The starting design is an antibody Fv, with a heavy chain (HC) and a light chain (LC), set against a DUF2384 domain-containing protein from a Gammaproteobacteria bacterium.

Target: MSANLMQVLGGRQVFGARAHRVDLLAEIERGLPIKAYERVAHTLALSPDEEDRLLQVSLRTRARWKRRSRLDPAVSDRVARLARILALAEEVLEDRSHAVGWLREPSESLGGRRPLEVLATDAGAEKVSNLLYQMEYGLYA

Starting design: VH: EVKLVESGGGLVKPGGSLKLSCTASGITDSFFRMSWVRQIPEKRLEWVASIKSSGETFYPDSVKGRFTISRDNVRNILYLQMSSLRSEDTALYYCARNRAFQYWGQGTLVTVSS VL: DIVMTQAAFSNPVTLGTSASISCRSTKSLSDSDGSQVLYWYLQKPGQSPQLLIYQSPNHVSGVPDRFSSSGSGTDFTLRISRVEAEDVGVYYCAQRLGNPYTFGGGTKLEIK

Predicted complex (target, then binder):
């Protein structure tokens, strides 16, 4: 598990003293803490429309969370997807502000769409991940 | 297409100083870490210095205190100010971009000799 | 400093056969997530180095599948199947786990 991924999800502030020992796969399967969702949404400055489109989190879904401390497993998987991409962008660009900015700028490689826009699906996330790897490591000639 | 061109190399006496430049062209961002890596021709590569877009710098002990890396993000120029040069600093100095050293220039030769 | 060790020369190979290049480190290059923080570069004659493998065994996009990196911890091998004339050069391993970043001394691949 990447240390940066854990920090994007909130690290000790969300998972407590045992953050270094958390089995994140198991956490995603049972449901991430709601605080992890809040950390990711805040860092990406997601609008309510973006939360609905990217994470499928509506006002109705949020009402259910007021009685719980953990996300549904499906929402947890989508939050983890965004967190992985943000963590990778932060590693490549070595700056959180630049990573968030890059995710919001139109990309020719994505047909003019912003990287953030395509993160609603695994296929889109794979394309964004591949683009970040190409930015970091280039193409062999 | 990223293209890196180094300049400023030459012959200098031990104890002397020299400033290298690297000009980046193509679609370049000021986001990426830039580095200097040196090589005695057909011999070992040695990392010399890195600088993040933030201005944070990193050096190995072999050059710390003698070399200063800096960058001009507006003009896309990377610098290496070298002081107290020694014969073991003789090498071809490459400019490299990204943490993985993916983009390299062709290098500029620094010779430190009496 | 993490010392990276390579033999200076590979055994000369016949075109179309396989070559192997070894790299050893003085410290495990396994990161906390299990990834191997080991890189392979090729420097062709008269050229600057170019990256082939990042965080072994991953290929840079466009690297032919006849190149493969294997190993973990302290022992790594770059294998080149069906060697072609364009593969001639010096192969460097490098690590980015520790500071300073360090390179092996390079292994020259020669064709018979």
């Amino acid at each position: 598990m990447s240390a940066n991924l854990m920090q994007v999800l909130g690290g000790r502030q969300v998972f407590g003293a045992r953050a270094h020992r958390v089995d994140l796969l198991a956490e995603i399967e049972r449901g991430l803490p709601i605080k992890a969702y809040e950390r990711v949404a805040h860092t990406l400055a997601l609008s309510p429309d973006e939360e609905d489109r990217l994470l499928q989190v509506s006002l109705r879904t949020r009402a259910r969370w007021k009685r719980r401390s953990r996300l549904d497993p499906a929402v947890s998987d989508r939050v983890a997807r965004l967190a992985r991409i943000l963590a990778l962008a932060e590693e490549v660009l070595e700056d959180r502000s630049h990573a968030v900015g890059w995710l919001r700028e139109p990309s020719e490689s994505l047909g003019g769409r912003r990287p953030l826009e395509v993160l609603a699906t695994d296929a889109g996330a794979e394309k964004v991940s591949n683009l970040l790897y190409q930015m970091e490591y280039g193409l062999y000639a | 297409e990223v293209k890196l061109v180094e300049s400023g190399g030459g012959l200098v006496k031990p104890g002397g100083s020299l400033k290298l430049s690297c000009t980046a062209s193509g679609i370049t961002d000021s986001f990426f870490r830039m580095s200097w890596v040196r090589q005695i021709p057909e011999k070992r590569l040695e990392w010399v210095a890195s600088i993040k877009s933030s201005g944070e710098t990193f050096y190995p002990d072999s050059v710390k205190g003698r070399f200063t890396i800096s960058r001009d993000n507006v003009r896309n120029i990377l610098y290496l100010q070298m002081s107290s040069l020694r014969s073991e600093d003789t090498a071809l100095y490459y400019c490299a971009r990204n943490r993985a050293f993916q983009y390299w220039g062709q290098g500029t030769l620094v010779t430190v000799s009496s | 400093d993490i010392v990276m060790t390579q033999a200076a020369f590979s055994n000369p190979v016949t075109l179309g056969t396989s070559a192997s290049i070894s790299c050893r480190s003085t410290k495990s290059l396994s990161d906390s997530d299990g990834s191997q923080v080991l890189y392979w570069y090729l420097q062709k004659p008269g050229q600057s180095p170019q990256l082939l493998i990042y965080q072994s065994p991953n290929h840079v996009s466009g690297v032919p599948d006849r190149f493969s990196s294997s190993g973990s911890g302290t022992d790594f091998t770059l294998r080149i199947s069906r060697v072609e004339a364009e593969d001639v050069g010096v192969y460097y391993c490098a690590q980015r786990l520790g500071n300073p970043y360090t390179f092996g001394g390079g292994t020259k691949l020669e064709i018979k």

All structures and binding effects here are computed predictions, not experimental measurements. Numbering runs sequentially along each chain, and residues without HC or LC belong to the target.

The HC loops cover a helical stretch around Glu91, Leu93, Glu94 and His98 and reach toward Met135 and Glu136. The LC, through its framework and CDR-L2, meets Tyr137, Leu139 and Tyr140 near the target's C terminus. Each step is compared with the template, the best design so far.

## Step 1: HC 97

Problem: With HC R97L, would the complex be more or less stable?

Solution: Less stable, the prediction says, and the template stays. HC Arg97 only grazes Met135, yet the leucine variant cannot be placed reliably. So faint a contact does not explain the loss; the arginine may support the shape of CDR-H3.

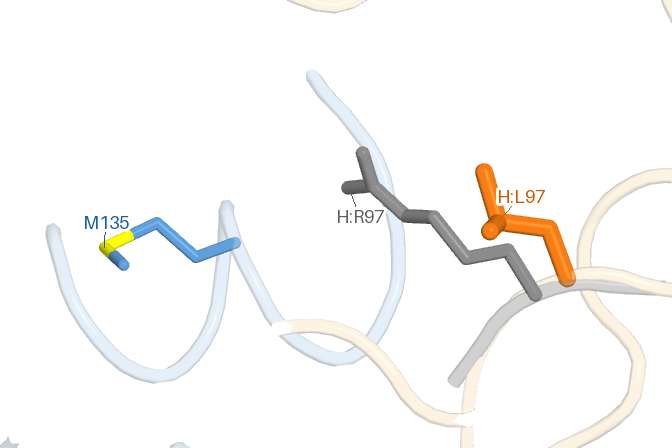
HC R97L beside Met135, with the old side chain gray, the new one orange and target residues blue. Only one of the repeated predictions is pictured each time, with dashes for its possible hydrogen bonds; the discussion ignores those that don't recur across predictions.

## Step 2: LC 54 and 61

Problem: Do LC Y54E and S61A improve binding?

Solution: No, predicted binding is far worse, and both are dropped. In the template, framework residue LC Tyr54 rests against Tyr137, and LC Ser61 in CDR-L2 forms a backbone-to-backbone hydrogen bond with Tyr140. The variant has no dependable pose. Alanine could keep that bond, so suspicion falls on swapping an aromatic ring for a negative charge near Glu136.

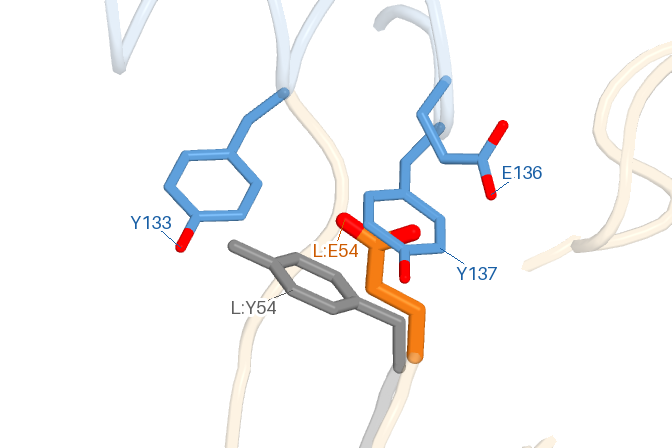
LC Y54E, overlaid on the template's pose, with Tyr133, Glu136 and Tyr137.

## Step 3: HC 31 and 54

Problem: Do HC F31L and S54T compromise binding?

Solution: They don't; they strengthen predicted binding, and both enter the template. In CDR-H1, HC Phe31 lies against Leu93 and His98, whereas leucine keeps only His98. In CDR-H2, HC Ser54 has no lasting contact, but threonine meets Asp95. Its extra methyl group may improve the fit, though either change could be responsible.

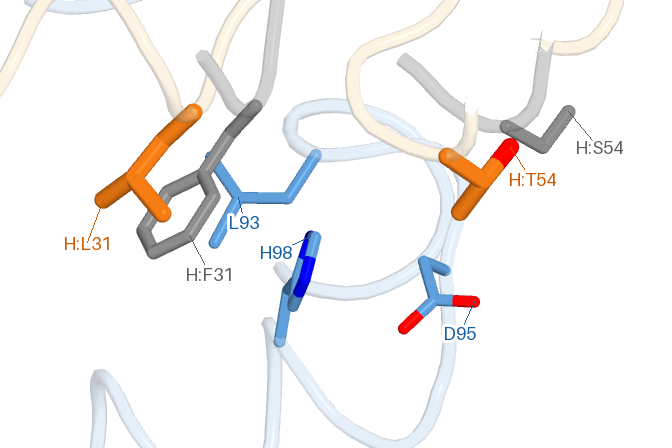
HC F31L and S54T with Leu93, Asp95 and His98.

## Step 4: HC 53 and 54

Problem: What's the verdict on HC S53H and T54Y?

Solution: Strongly unfavourable in the model, so neither is kept. The template's HC Ser53 hydrogen-bonds to His98 while HC Thr54 touches Asp95. With rings at both positions, no convincing complex emerges, perhaps because they crowd a spot suited to small hydroxyl side chains.

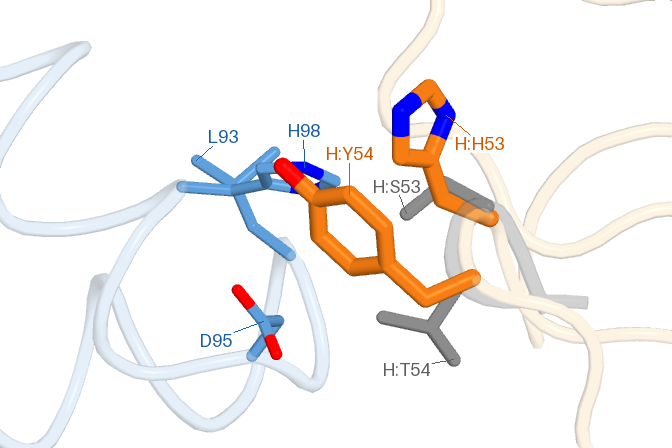
HC S53H and T54Y, overlaid on the template's pose, with Leu93, Asp95 and His98.

## Step 5: LC 54

Problem: Could LC Y54L give a tighter hold on the target?

Solution: No, the expected hold is far looser, and the template stands. This lone change removes the ring lying against Tyr137 and leaves the binding position uncertain. Together with step 2, it suggests that being hydrophobic is not enough here and that tyrosine's broad, flat ring matters.

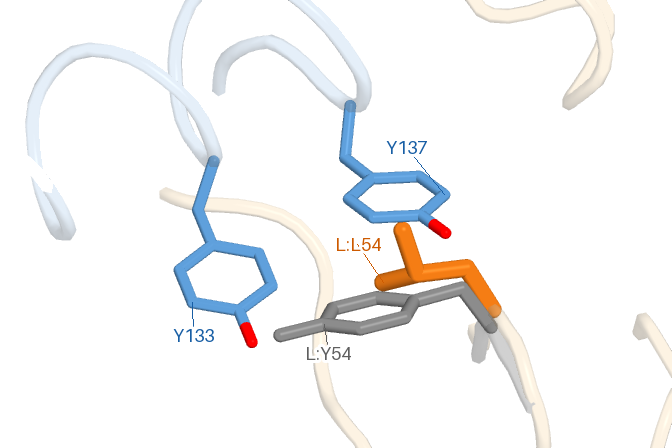
LC Y54L, overlaid on the template's pose, with Tyr133 and Tyr137.

## Step 6: LC 61

Problem: With LC S61L, would the complex be more or less stable?

Solution: More stable, as modelled, and the change joins the template. Leucine preserves the serine's backbone hydrogen bond with Tyr140 and adds packing against Leu139. Burying these greasy side chains together probably accounts for the gain.

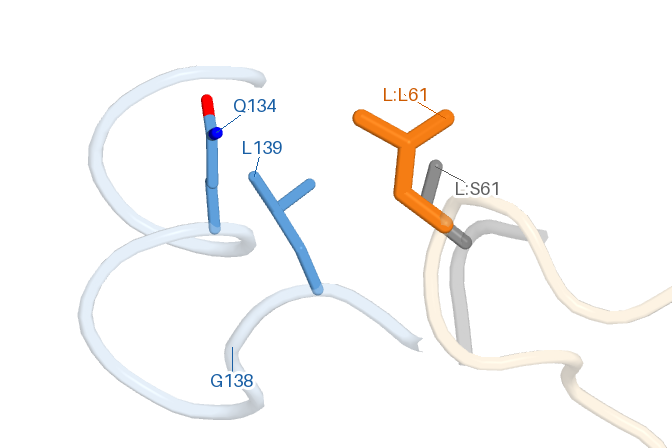
LC S61L with Gln134, Gly138 and Leu139.

## Step 7: HC 31, 33, 99 and LC 61

Problem: Do HC L31I, R33W and R99S, with LC L61M, improve binding?

Solution: No, computed binding falls sharply, and all are discarded. In the template, HC Arg33 forms a salt bridge with Glu94, and HC Arg99 in CDR-H3 pairs with Glu91 and Glu136. HC Leu31 touches His98, and LC Leu61 touches Leu139. The variant finds no trustworthy pose. Losing positive charge opposite these glutamates seems likelier to blame than the milder hydrophobic swaps.

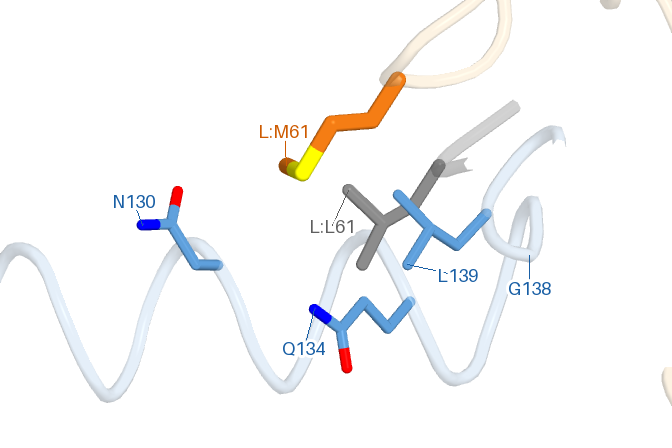
LC L61M with Asn130, Gln134, Gly138 and Leu139.

## Step 8: HC 98, 100, 103 and LC 57

Problem: Do HC N98G, A100S and Y103H, with LC P57S, compromise binding?

Solution: No, predicted binding improves, and all are carried forward. Glycine gives up HC Asn98's hydrogen bonds to Glu136 and the Met135 backbone. HC Ser100 keeps alanine's contact with Tyr137 and adds a hydrogen bond to Glu136, a natural partner for a hydroxyl. HC 103 still only brushes Gly138, and LC 57 still has no steady contact. Elsewhere, LC Gln50 gains a hydrogen bond to the Ala141 backbone. No single change can claim the credit.

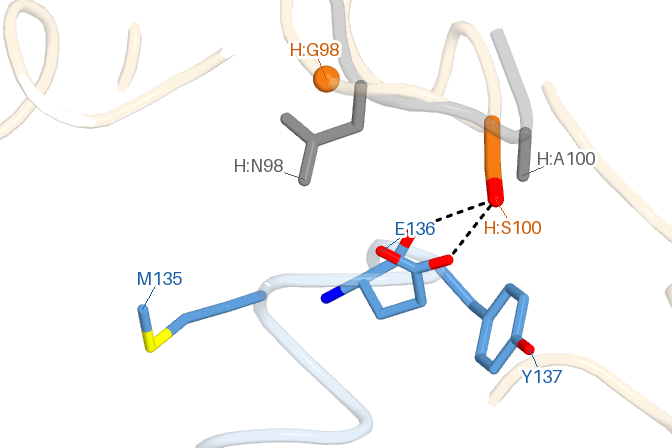
HC A100S and N98G with Met135, Glu136 and Tyr137.

## Step 9: HC 31, 32, 54 and 99

Problem: What's the verdict on HC L31D, F32E, T54I and R99Y?

Solution: Unfavourable, with much weaker predicted binding; the template is retained. There, HC Leu31 and HC Phe32 together cover Leu93, His98, Trp102 and Met135, HC Thr54 meets Asp95, and HC Arg99 bridges Glu91 and Glu136. The model cannot settle on a pose for the variant. Acids probably suit that largely hydrophobic patch poorly, and tyrosine cannot replace arginine's salt bridges.

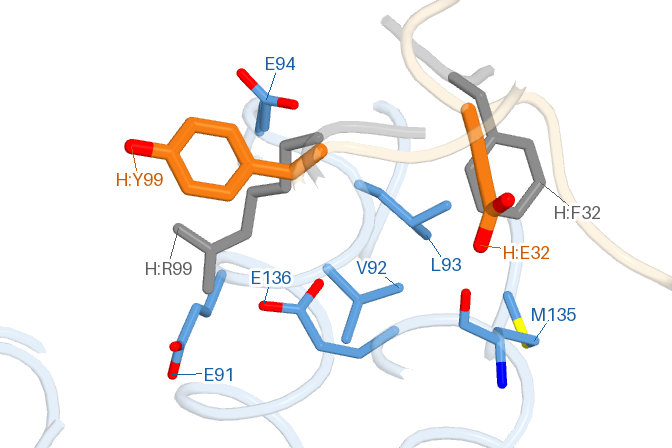
HC R99Y and F32E with Glu91, Val92, Leu93, Glu94, Met135 and Glu136.

## Step 10: HC 28 and LC 59

Problem: Could HC T28Q and LC H59R give a tighter hold?

Solution: Yes, a tighter hold is predicted, and both go into the template. HC Thr28 in CDR-H1 makes no regular contact, but the longer glutamine hydrogen-bonds to Trp102. LC 59 has no steady partner before or after, and LC Gln50 loses its bond to Ala141. The glutamine's reach is a plausible cause, though it is not tested alone.

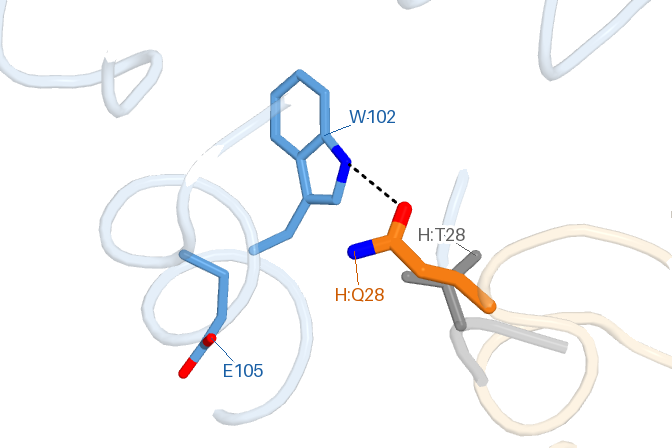
HC T28Q with Trp102 and Glu105.

## Step 11: HC 53 and 99

Problem: With HC S53G and R99D, would the complex be more or less stable?

Solution: Much less stable, by prediction, so both are set aside and no reliable pose is obtained. Glycine lacks the hydroxyl that HC Ser53 offers His98. Aspartate reverses the charge of HC Arg99 amid Glu91, Glu94 and Glu136, probably turning attraction into repulsion.

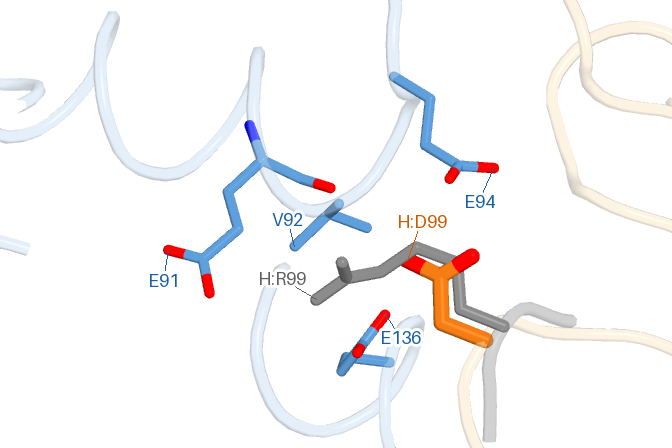
HC R99D, overlaid on the template's pose, with Glu91, Val92, Glu94 and Glu136.

## Step 12: HC 28, 53, 102 and LC 39

Problem: Do HC Q28M, S53Q and Q102L, with LC Y39W, improve binding?

Solution: No, modelled binding is far worse, and none is adopted. HC Met28 loses the hydrogen bond to Trp102. HC Leu102 still lies against Tyr137 and Gly138 but cannot make glutamine's hydrogen bonds to the Met135 and Glu136 backbone. HC Gln53 touches His98 but bonds to the Leu93 backbone instead, and HC Leu31 loses Leu93 and Trp102. LC 39 skims Tyr137 either way. The lost polar links and packing may both contribute.

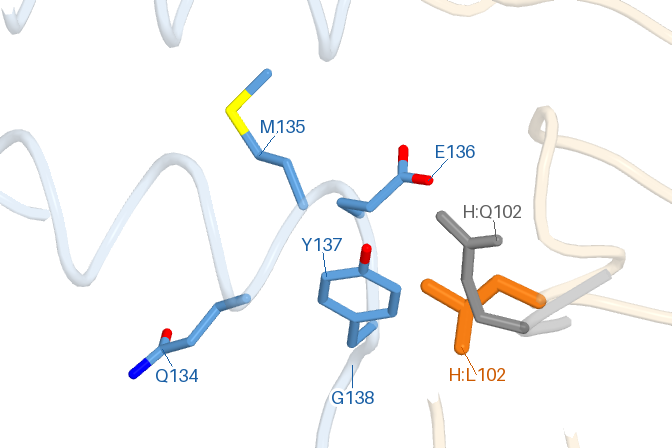
HC Q102L with Gln134, Met135, Glu136, Tyr137 and Gly138.

## Step 13: HC 32, 33, 99 and LC 39

Problem: Do HC F32Y, R33K and R99F, with LC Y39M, compromise binding?

Solution: Yes, predicted binding is badly compromised, and the template stays. It has HC Phe32 against Met135, HC Arg33 paired with Glu94 and LC Tyr39 just reaching Tyr137; the variant's placement is unclear. Lysine keeps a positive charge, whereas phenylalanine cannot form HC Arg99's salt bridges, making R99F the leading suspect.

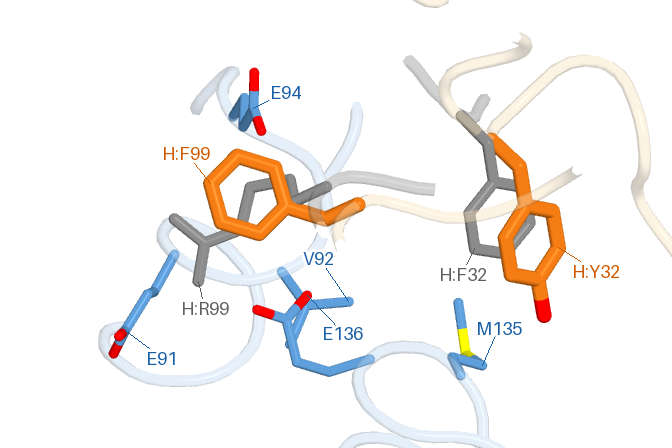
HC R99F and F32Y with Glu91, Val92, Glu94, Met135 and Glu136.

## Step 14: HC 54 and LC 61

Problem: What's the verdict on HC T54S and LC L61S?

Solution: Unfavourable, with weaker expected binding, so the template is unchanged. HC Ser54 only skims Asp95, where threonine sits against it. LC Ser61 keeps the backbone bond with Tyr140 but loses leucine's packing on Gln134 and Leu139. Restoring the original serines thus appears to cost useful contact, in line with steps 3 and 6.

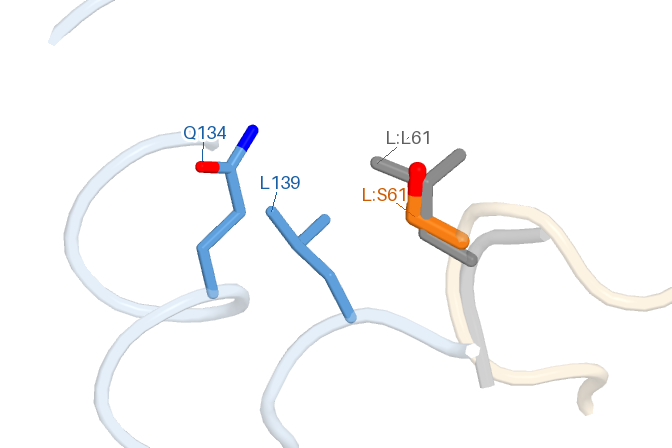
LC L61S with Gln134 and Leu139.

## What the target wants

The best design comes from step 10 and is predicted to bind far better than the start, with a confidently modelled interface. It carries HC T28Q, F31L, S54T, N98G, A100S and Y103H, and LC P57S, H59R and S61L.

Final design: VH: EVKLVESGGGLVKPGGSLKLSCTASGIQDSLFRMSWVRQIPEKRLEWVASIKSTGETFYPDSVKGRFTISRDNVRNILYLQMSSLRSEDTALYYCARGRSFQHWGQGTLVTVSS VL: DIVMTQAAFSNPVTLGTSASISCRSTKSLSDSDGSQVLYWYLQKPGQSPQLLIYQSSNRVLGVPDRFSSSGSGTDFTLRISRVEAEDVGVYYCAQRLGNPYTFGGGTKLEIK

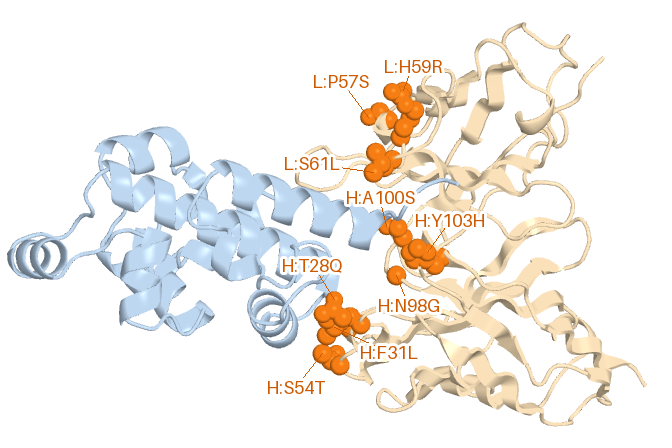
The final complex, with the target pale blue, the binder pale orange and side chains that differ from the start as orange spheres.

The predictions favor positive charge against the glutamates: HC Arg99 for Glu91 and Glu136, HC Arg33 for Glu94, and LC Arg96 for Glu136. Every variant replacing HC Arg99 fares far worse, although each includes other changes.

They also favor hydrophobic packing, with HC Leu31 and HC Phe32 over Leu93, His98, Trp102 and Met135, LC Tyr54 against Tyr137, and LC Leu61 against Leu139 while its backbone bonds to Tyr140. The two LC preferences are supported by single changes.

Around these sit polar side chains: HC Gln28 for Trp102, HC Ser53 for His98, HC Thr54 for Asp95, HC Ser100 for Glu136, and HC Gln102 for the Met135 and Glu136 backbone. The predictions argue against acids facing the glutamates or the hydrophobic patch, rings at both HC 53 and 54, losing the LC Tyr54 ring, and replacing HC Arg97 with leucine, however little that arginine touches the target.